# Side-chain choices for a nanobody against a ribonuclease P protein

The surface this nanobody covers lies where helix meets sheet on the ribonuclease P protein component of Negativicoccus succinicivorans. The strands present a largely hydrophobic patch of valines, an isoleucine, an alanine and a tyrosine. Next to it, a helical stretch adds another tyrosine and a more polar edge of arginine, glutamine and histidine.

The structures and binding outcomes described here all come from computer prediction, and none has been measured.

Target sequence: MHELKKADRITQGYEYRRVYQHGRAVIANRLVLYVLPRQGEPTRVGFVTGKKVGNAVARNRARRLLREAYRLHRPQLKPGYHLVLVGRKRLAQASYAEAERDLLYVLRRAKLLQC

Starting nanobody: QVQLVESGGGLVQAGGSLRLSCAASGRTDSINAMAWFRRAPGKEREFVAAINFLVDAIYYTDSVKGRFTISRDHAKNTVSLQMNSLRPEDTAVYYCAANLAGELREEFFTSWGQGTRVTVSA

Modelled complex:
Amino acid sequence: MHELKKADRITQGYEYRRVYQHGRAVIANRLVLYVLPRQGEPTRVGFVTGKKVGNAVARNRARRLLREAYRLHRPQLKPGYHLVLVGRKRLAQASYAEAERDLLYVLRRAKLLQC
Amino acid sequence: QVQLVESGGGLVQAGGSLRLSCAASGRTDSINAMAWFRRAPGKEREFVAAINFLVDAIYYTDSVKGRFTISRDHAKNTVSLQMNSLRPEDTAVYYCAANLAGELREEFFTSWGQGTRVTVSA
Repeated sequence: MHELKKADRITQGYEYRRVYQHGRAVIANRLVLYVLPRQGEPTRVGFVTGKKVGNAVARNRARRLLREAYRLHRPQLKPGYHLVLVGRKRLAQASYAEAERDLLYVLRRAKLLQC
Repeated sequence: QVQLVESGGGLVQAGGSLRLSCAASGRTDSINAMAWFRRAPGKEREFVAAINFLVDAIYYTDSVKGRFTISRDHAKNTVSLQMNSLRPEDTAVYYCAANLAGELREEFFTSWGQGTRVTVSA
């Protein structure tokens, strides 16, 4: 099942700040993945698109690209992490395939994929 | 390559203020975070304040919250630290640091300035 439920997301400001402050960052052209180990917990994700991505329409599209690519690959992820996916400026004009490629790249570099 | 130059240190009486500046030059478009660290005599270097440029987030160590303000001037590639209500325990060499990843842990800051000394007299 590829569904993203509320329990699969981080939602509170302090959770985001903790991930940014203590987590590892893996950078790709169109996105950044922050990874914070949370042993004994299920993996949860937050999605961020800032003003540098563009106007509200562009930010909403970029966020949907991140969310959809993540949702489809979530079954292959290891448990025990809090993640934040940050859209970069170039994500606003990205195809789904480009966003997915960058997502898979950062997931592999962070060693988050189950074989 | 990124070069960082601090300025604004000096001697000040307790309760006073100083403003530190850090000018970045070189490949500054690759910087995703900048921070201030400090090292007091006989102590380990400690985190003071940071800006994460990827998410526009600002962080302070607890002992300086409400007294210190970190800010960025995009036009001049400069990060500043306004230090108010200074105490003798704020005496230290203050270092500007930058990293490419936007991480705030000290080991990931790859570019460092030479430091500027701040002395706060009782």

Residues are numbered sequentially along each chain, without an antibody numbering scheme. In the starting model, the binder's CDR2 loop sets Leu54 against target Val32, Val55 against target Tyr20 and Val86, and Tyr59 along target Arg17 and Gln21. Binder Asn52 hydrogen-bonds to target Tyr34, as the backbone of binder Phe53 does to target Lys52. From CDR3, Glu103 meets target Arg24 and Ala25, while Leu104 meets target Gln21.

Each design below is built from the incumbent, the best design up to that point, and is compared with it. All mutations are in the binder.

## L100D and G102V

Together, L100D and G102V are predicted to be damaging. In the incumbent, binder Leu100 grazes target Ile27, and binder Gly102 lies just within reach of target Tyr20 and Tyr34. The mutant has no reliable placement on the target, so its contacts are unknown. A charge beside isoleucine could be costly, as could a branched side chain where glycine had none.

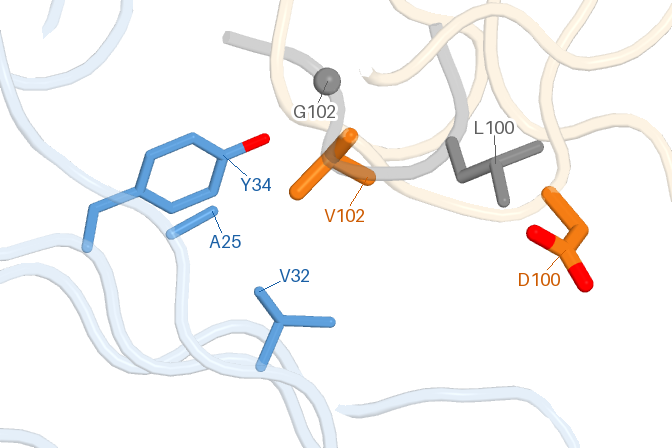
G102V and L100D are shown near target Ala25, Val32 and Tyr34, with old side chains in gray, new ones in orange and target residues in blue. Each close-up shows one of several predicted models, with close polar atoms joined by dashes; only those that persist from model to model count as bonds in the text.

## L54M and E103F

The design carrying L54M and E103F ranks worse. Binder Leu54 normally rests on target Val32, while binder Glu103 lies against target Arg24 and Ala25 and hydrogen-bonds to the Ala25 backbone. No convincing complex emerges after the swap. Phenylalanine cannot make that side-chain bond and methionine is more flexible than leucine, but their effects cannot be separated here.

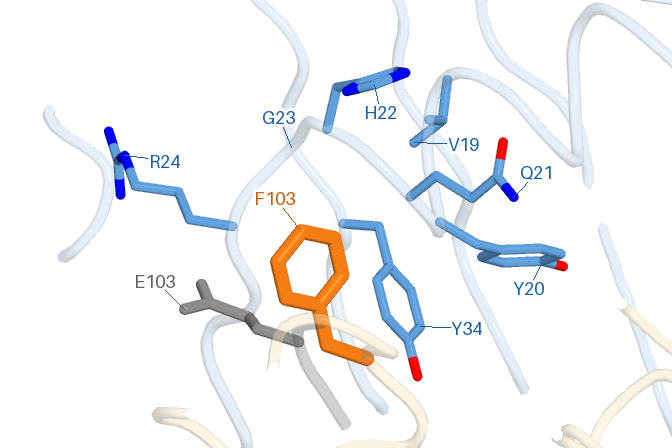
E103F is shown beside target residues Val19 through Arg24 and Tyr34.

## E103G

E103G is predicted to be tolerated, ranking about level with the incumbent, which stays in place. Glycine gives up the glutamate's contacts with target Arg24 and Ala25 and only brushes target Tyr34.

Other contacts shift too. The backbone hydrogen bond to target Lys52 passes from binder Phe53 to binder Ile31, binder Ala101 settles against target Ile27, and binder Leu54 loses its packing with target Val32. The glutamate therefore seems dispensable, although these rearrangements may be compensating for its loss.

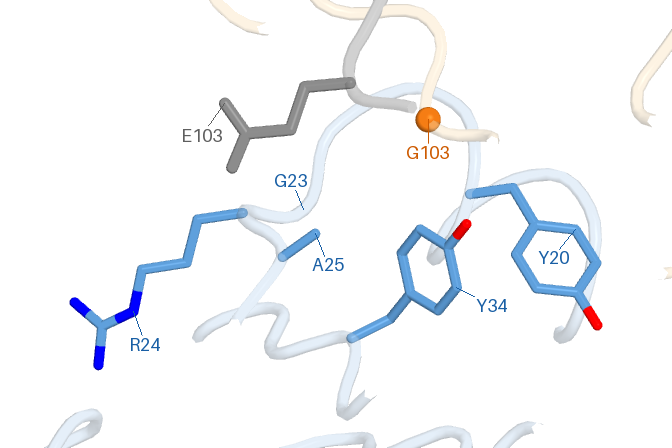
E103G is shown with target Tyr20, Gly23, Arg24, Ala25 and Tyr34.

## E103H

On its own, E103H ranks worse. With histidine replacing the glutamate that meets target Arg24 and Ala25, the binder's position becomes uncertain. Since glycine also lacks the hydrogen bond to Ala25 and is tolerated, the likelier problem is fitting a rigid ring against this stretch of the target.

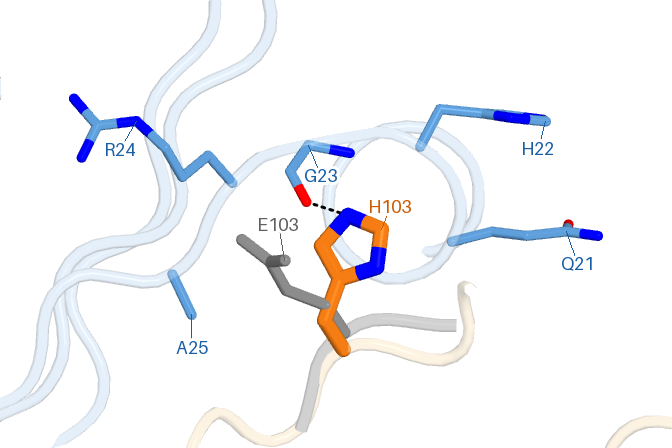
E103H is shown alongside target residues Gln21 through Ala25.

## N52Y and R105S

Combining N52Y with R105S is predicted to be damaging. Binder Asn52 supplies a hydrogen bond to target Tyr34, and binder Arg105 skims the target from Gln21 to Arg24. The mutant yields no trustworthy contacts to compare. A tyrosine may be too large to keep the asparagine's bonding geometry, though shortening the arginine could also contribute.

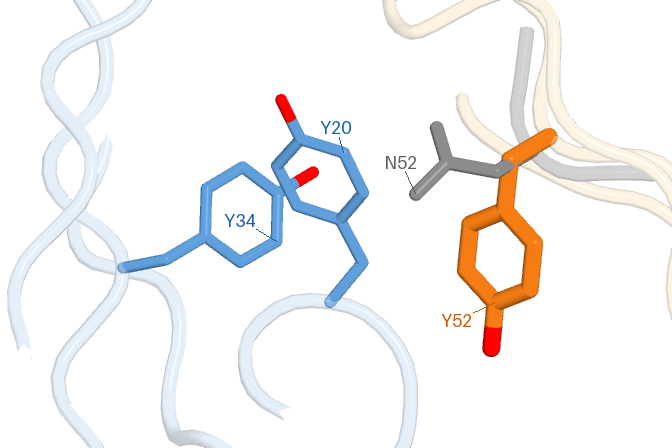
N52Y, overlaid on the earlier design's pose, is shown with target Tyr20 and Tyr34.

## Y59R

Y59R ranks worse than the incumbent. The binder's tyrosine lies along target Arg17 and Gln21, and with arginine in its place the prediction settles on no clear binding mode. An aromatic ring offers a flat face to such long polar side chains. Arginine probably replaces that surface poorly while bringing a positive charge close to another.

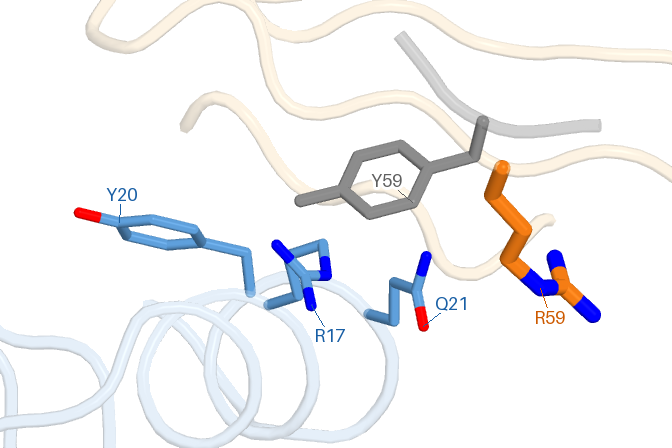
Y59R is shown next to target Arg17, Tyr20 and Gln21.

## E103M and R105W

A worse ranking follows from E103M with R105W. Methionine removes the polar group that bonds to the backbone of target Ala25, and tryptophan puts a broad ring where binder Arg105 lightly meets target Gln21 through Arg24. The resulting complex is too uncertain to interpret, but two sizeable hydrophobic groups may be a poor match for this polar edge.

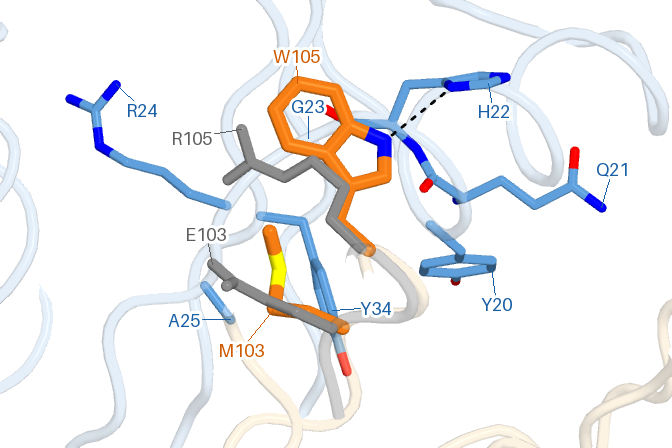
E103M and R105W are shown with target Tyr20 through Ala25 and Tyr34.

## L100H and R105N

The pair L100H and R105N is predicted to be damaging. Both original residues make only glancing contact, binder Leu100 with target Ile27 and binder Arg105 with the stretch around target His22. Even so, the mutant cannot be placed with confidence. Such light contacts do not explain the result, and an effect on the shape of CDR3 is only a possibility.

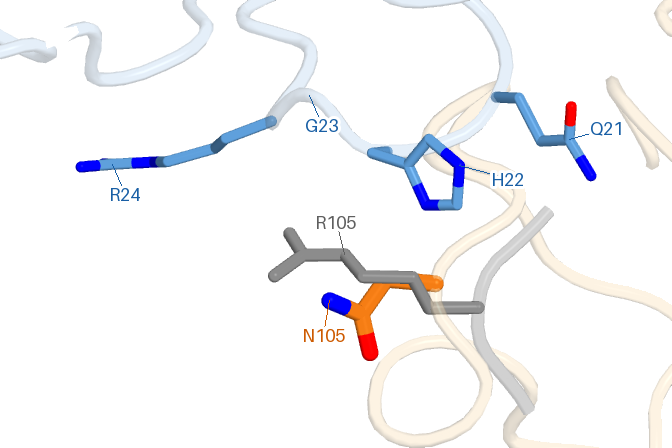
R105N is shown near target Gln21, His22, Gly23 and Arg24.

## N52F and E103M

With N52F and E103M, the design ranks worse. Each mutation removes a hydrogen-bonding side chain, as binder Asn52 pairs with target Tyr34 and binder Glu103 with the backbone of target Ala25. Neither replacement offers an equivalent bond, and no dependable arrangement is found. The tolerance of E103G suggests that losing the Tyr34 bond, or adding bulk at either site, matters more than losing the Ala25 bond.

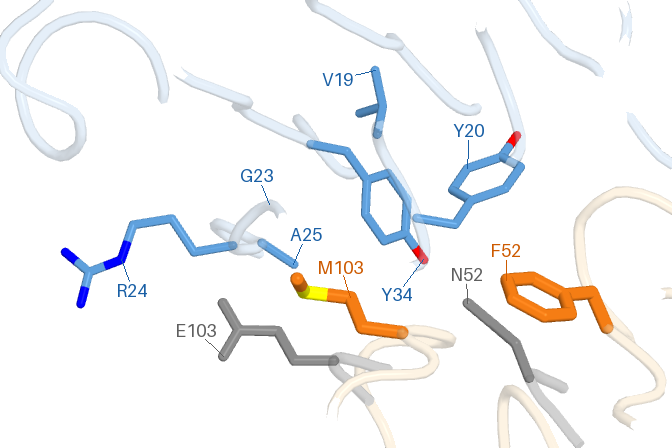
E103M and N52F are shown among target Tyr20, Arg24, Ala25 and Tyr34.

## N32D and A101S

N32D plus A101S is predicted to be damaging. Binder Asn32, in CDR1, sits at the fringe of target Ile27, and binder Ala101 lightly contacts target Ala25, Ile27 and Tyr34. The mutant's interface is unresolved. Both mutations change size very little but add polarity near the same hydrophobic residue, which may make that area harder to bury.

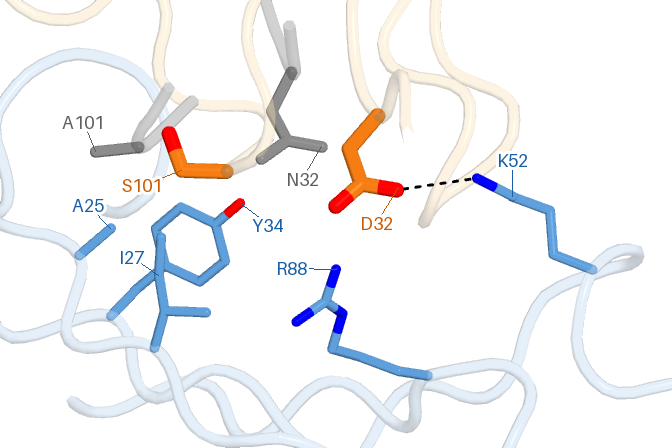
A101S and N32D are shown with target Ala25, Ile27, Tyr34, Lys52 and Arg88.

## L54R

The single mutation L54R ranks worse. Binder Leu54 makes a hydrophobic contact with target Val32, whereas the arginine version finds no well-defined fit. Valine has nothing to offer a charged group in exchange for the water it must shed, so this spot probably needs a nonpolar partner.

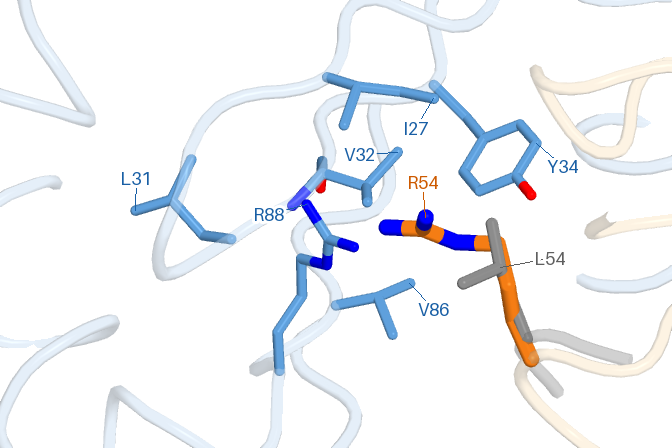
L54R, overlaid on the earlier design's pose, is shown with target Ile27, Val32, Tyr34, Val86 and Arg88.

## L104N

L104N is predicted to be damaging. In the incumbent, binder Leu104 leans on target Gln21, and after the mutation the binder's orientation is in doubt. Pairing asparagine with glutamine can look attractive, but amides need precise geometry to hydrogen-bond. Leucine's larger nonpolar surface may simply cover the glutamine's carbon chain better.

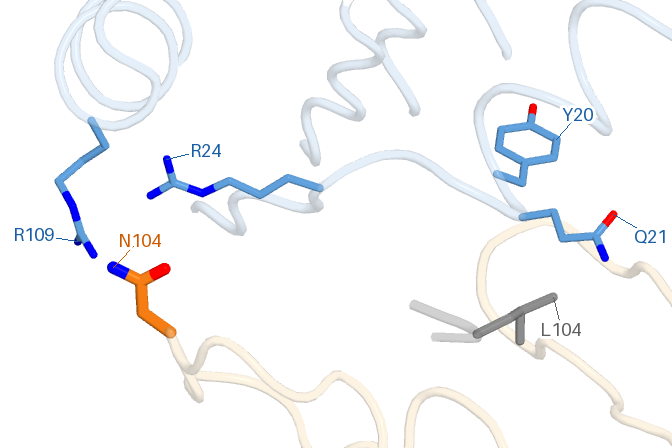
L104N, overlaid on the earlier design's pose, is shown with target Tyr20, Gln21, Arg24 and Arg109.

## A101D and E103A

Introducing A101D and E103A together gives a design that ranks worse. Binder Ala101 borders target Ala25, Ile27 and Tyr34, and binder Glu103 contacts target Arg24 and Ala25. No credible interface is modelled for the mutant. Because position 103 can lose its side chain altogether, suspicion falls on the aspartate beside a hydrophobic patch, although this design does not isolate it.

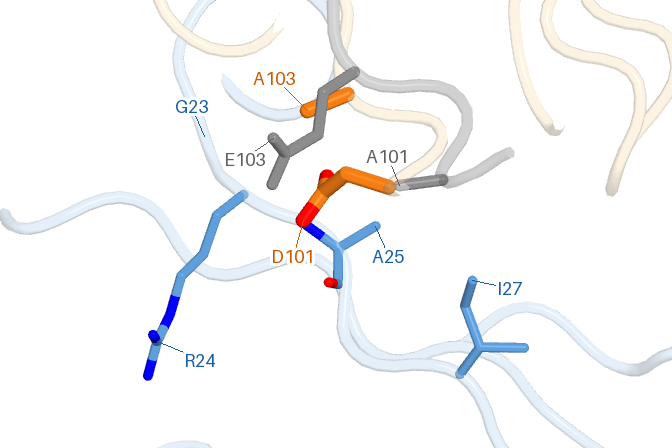
E103A and A101D are shown beside target Gly23, Arg24, Ala25 and Ile27.

## G102D

By itself, G102D is predicted to be damaging. Binder Gly102 makes faint contact with target Tyr20 and Tyr34, and aspartate leaves the complex poorly defined. The earlier design containing G102V also ranks worse, which is consistent with there being little room beside the two rings, or with the loop needing a backbone conformation that favors glycine.

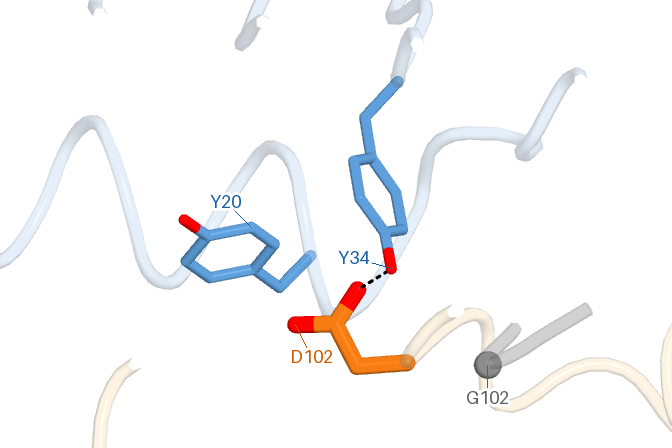
G102D is shown with target Tyr20 and Tyr34.

## N32T and L54I

The design with N32T and L54I ranks better and becomes the incumbent, so both mutations carry forward. Binder Thr32 only grazes target Ile27, just as asparagine does. Binder Ile54 keeps the contact with target Val32 and also lies against target Tyr34.

Isoleucine has the same atoms as leucine but branches closer to the backbone, a shape that may fit this part of the sheet more snugly. The added contact points toward position 54, but neither mutation appears alone, so the gain belongs to the pair.

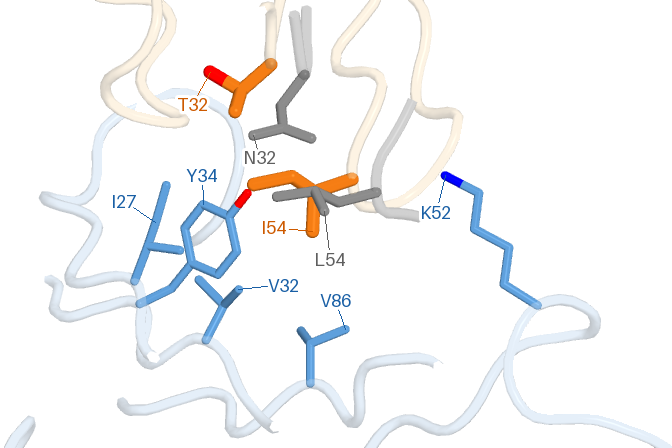
L54I and N32T are shown with target Ile27, Val32, Tyr34, Lys52 and Val86.

## I54L and A57L

Against the new incumbent, I54L with A57L ranks far worse. The reversion removes the isoleucine that spans target Val32 and Tyr34, while A57L enlarges a residue that just reaches target Tyr20. The binder no longer has a reliable position. Leucine at 54 is compatible with the starting interface, so crowding at 57 plausibly adds to any cost of the reversion.

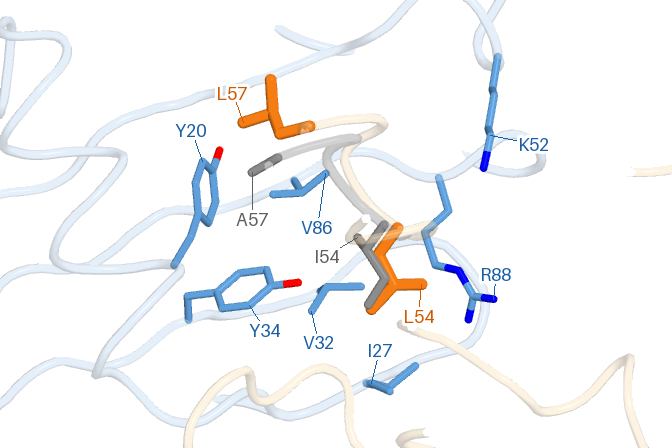
I54L and A57L are shown among target Tyr20, Ile27, Val32, Tyr34 and Val86.

## V55Y and Y59D

V55Y and Y59D together are predicted to be severely damaging. Binder Val55 nestles against target Tyr20 and Val86. In this incumbent, binder Tyr59 hydrogen-bonds to the backbone of target Arg17 as well as lying along Arg17 and Gln21. The mutant's contacts cannot be established, but tyrosine may overfill the valine's space, and aspartate lacks the ring's reach and surface even though its charge complements arginine.

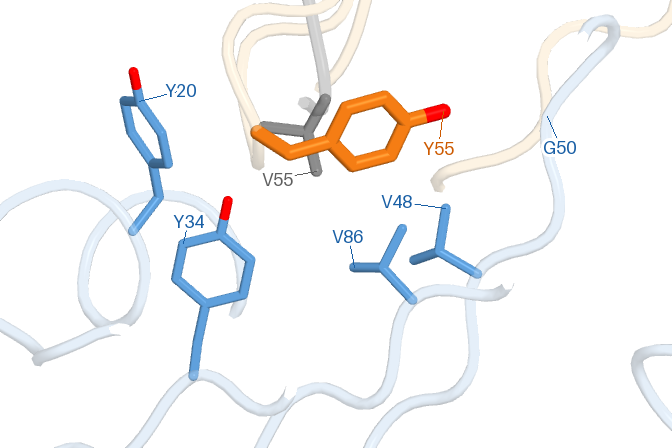
V55Y is shown with target Tyr20, Tyr34, Val48, Gly50 and Val86.

## Y59S

Y59S alone ranks far worse. Serine keeps a hydroxyl but drops the ring that covers target Arg17 and Gln21, and it is probably too short to bond to the Arg17 backbone. No clear bound arrangement remains. Taken with the arginine and aspartate designs, this suggests that position 59 depends on tyrosine's length and flat surface.

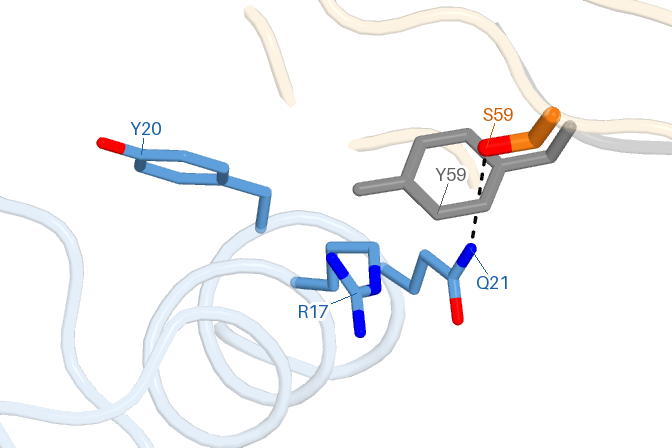
Y59S is shown beside target Arg17, Tyr20 and Gln21.

## E103A

E103A is predicted to be strongly advantageous, and it joins the incumbent. The alanine gives up the hydrogen bond to target Ala25 and has only light contact with target Gly23, Arg24 and Ala25. The new interactions appear two residues along, where binder Arg105 now rests against target His22 and hydrogen-bonds to its backbone.

A small side chain at 103 may let CDR3 settle more favorably, with alanine restraining the backbone more than glycine does. That comparison is tentative, because E103G is made without Thr32 and Ile54. Likewise, the earlier, worse-ranking design containing E103A lacks those two residues and carries A101D, a reminder that a pair's outcome is no verdict on each member.

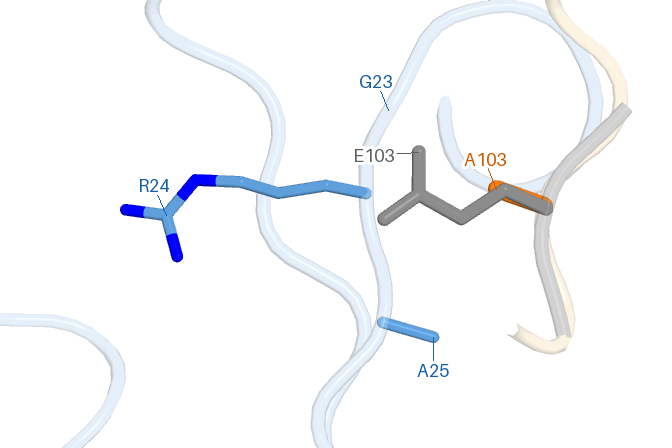
E103A is shown with target Gly23, Arg24 and Ala25.

## The design with N32T, L54I and E103A

The best design overall carries N32T, L54I and E103A. It ranks far better than the start, and its interface is predicted with moderate confidence.

Its sequence: QVQLVESGGGLVQAGGSLRLSCAASGRTDSITAMAWFRRAPGKEREFVAAINFIVDAIYYTDSVKGRFTISRDHAKNTVSLQMNSLRPEDTAVYYCAANLAGALREEFFTSWGQGTRVTVSA

In this model, the backbones of binder Ile58 and Gly102 hydrogen-bond to target Arg17 and Tyr34, respectively. Binder Ile54 still sits against target Val32, though its packing with Tyr34 is no longer evident.

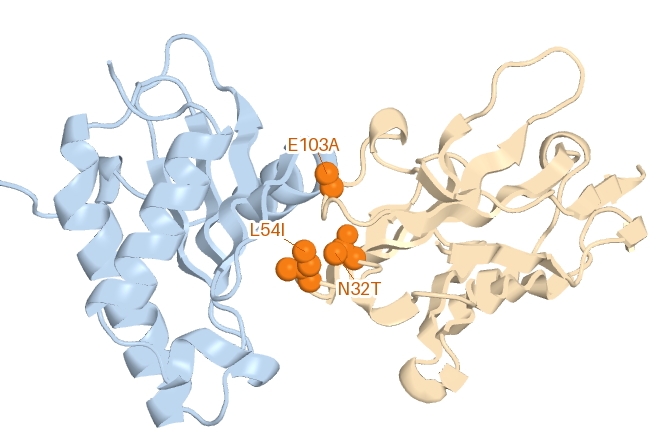
The whole complex is shown with the target in pale blue, the binder in pale orange and the side chains that differ from the start as orange spheres.

## What this target wants from a binder

The predictions favor compact hydrophobic side chains in CDR2, with Ile54 on target Val32 and Val55 against target Tyr20 and Val86. Around them, binder Asn52 provides a small polar partner for target Tyr34, and the backbone of binder Phe53 bonds to target Lys52. The best-supported preference is for tyrosine at binder position 59, lying along target Arg17 and Gln21, since every design that replaces it ranks worse.

In CDR3, the favored pattern is a run of small residues, Ala101, Gly102 and Ala103, followed by a hydrophobic Leu104 on target Gln21 and a long Arg105 that can reach the backbone of target His22.

The predictions argue against charge at binder positions 54 and 102, a short polar side chain at 104, and a ring at 103. Less certainly, because the evidence comes from paired mutations, they also disfavor extra bulk at binder positions 52, 55 and 57, and acidic groups near target Ile27.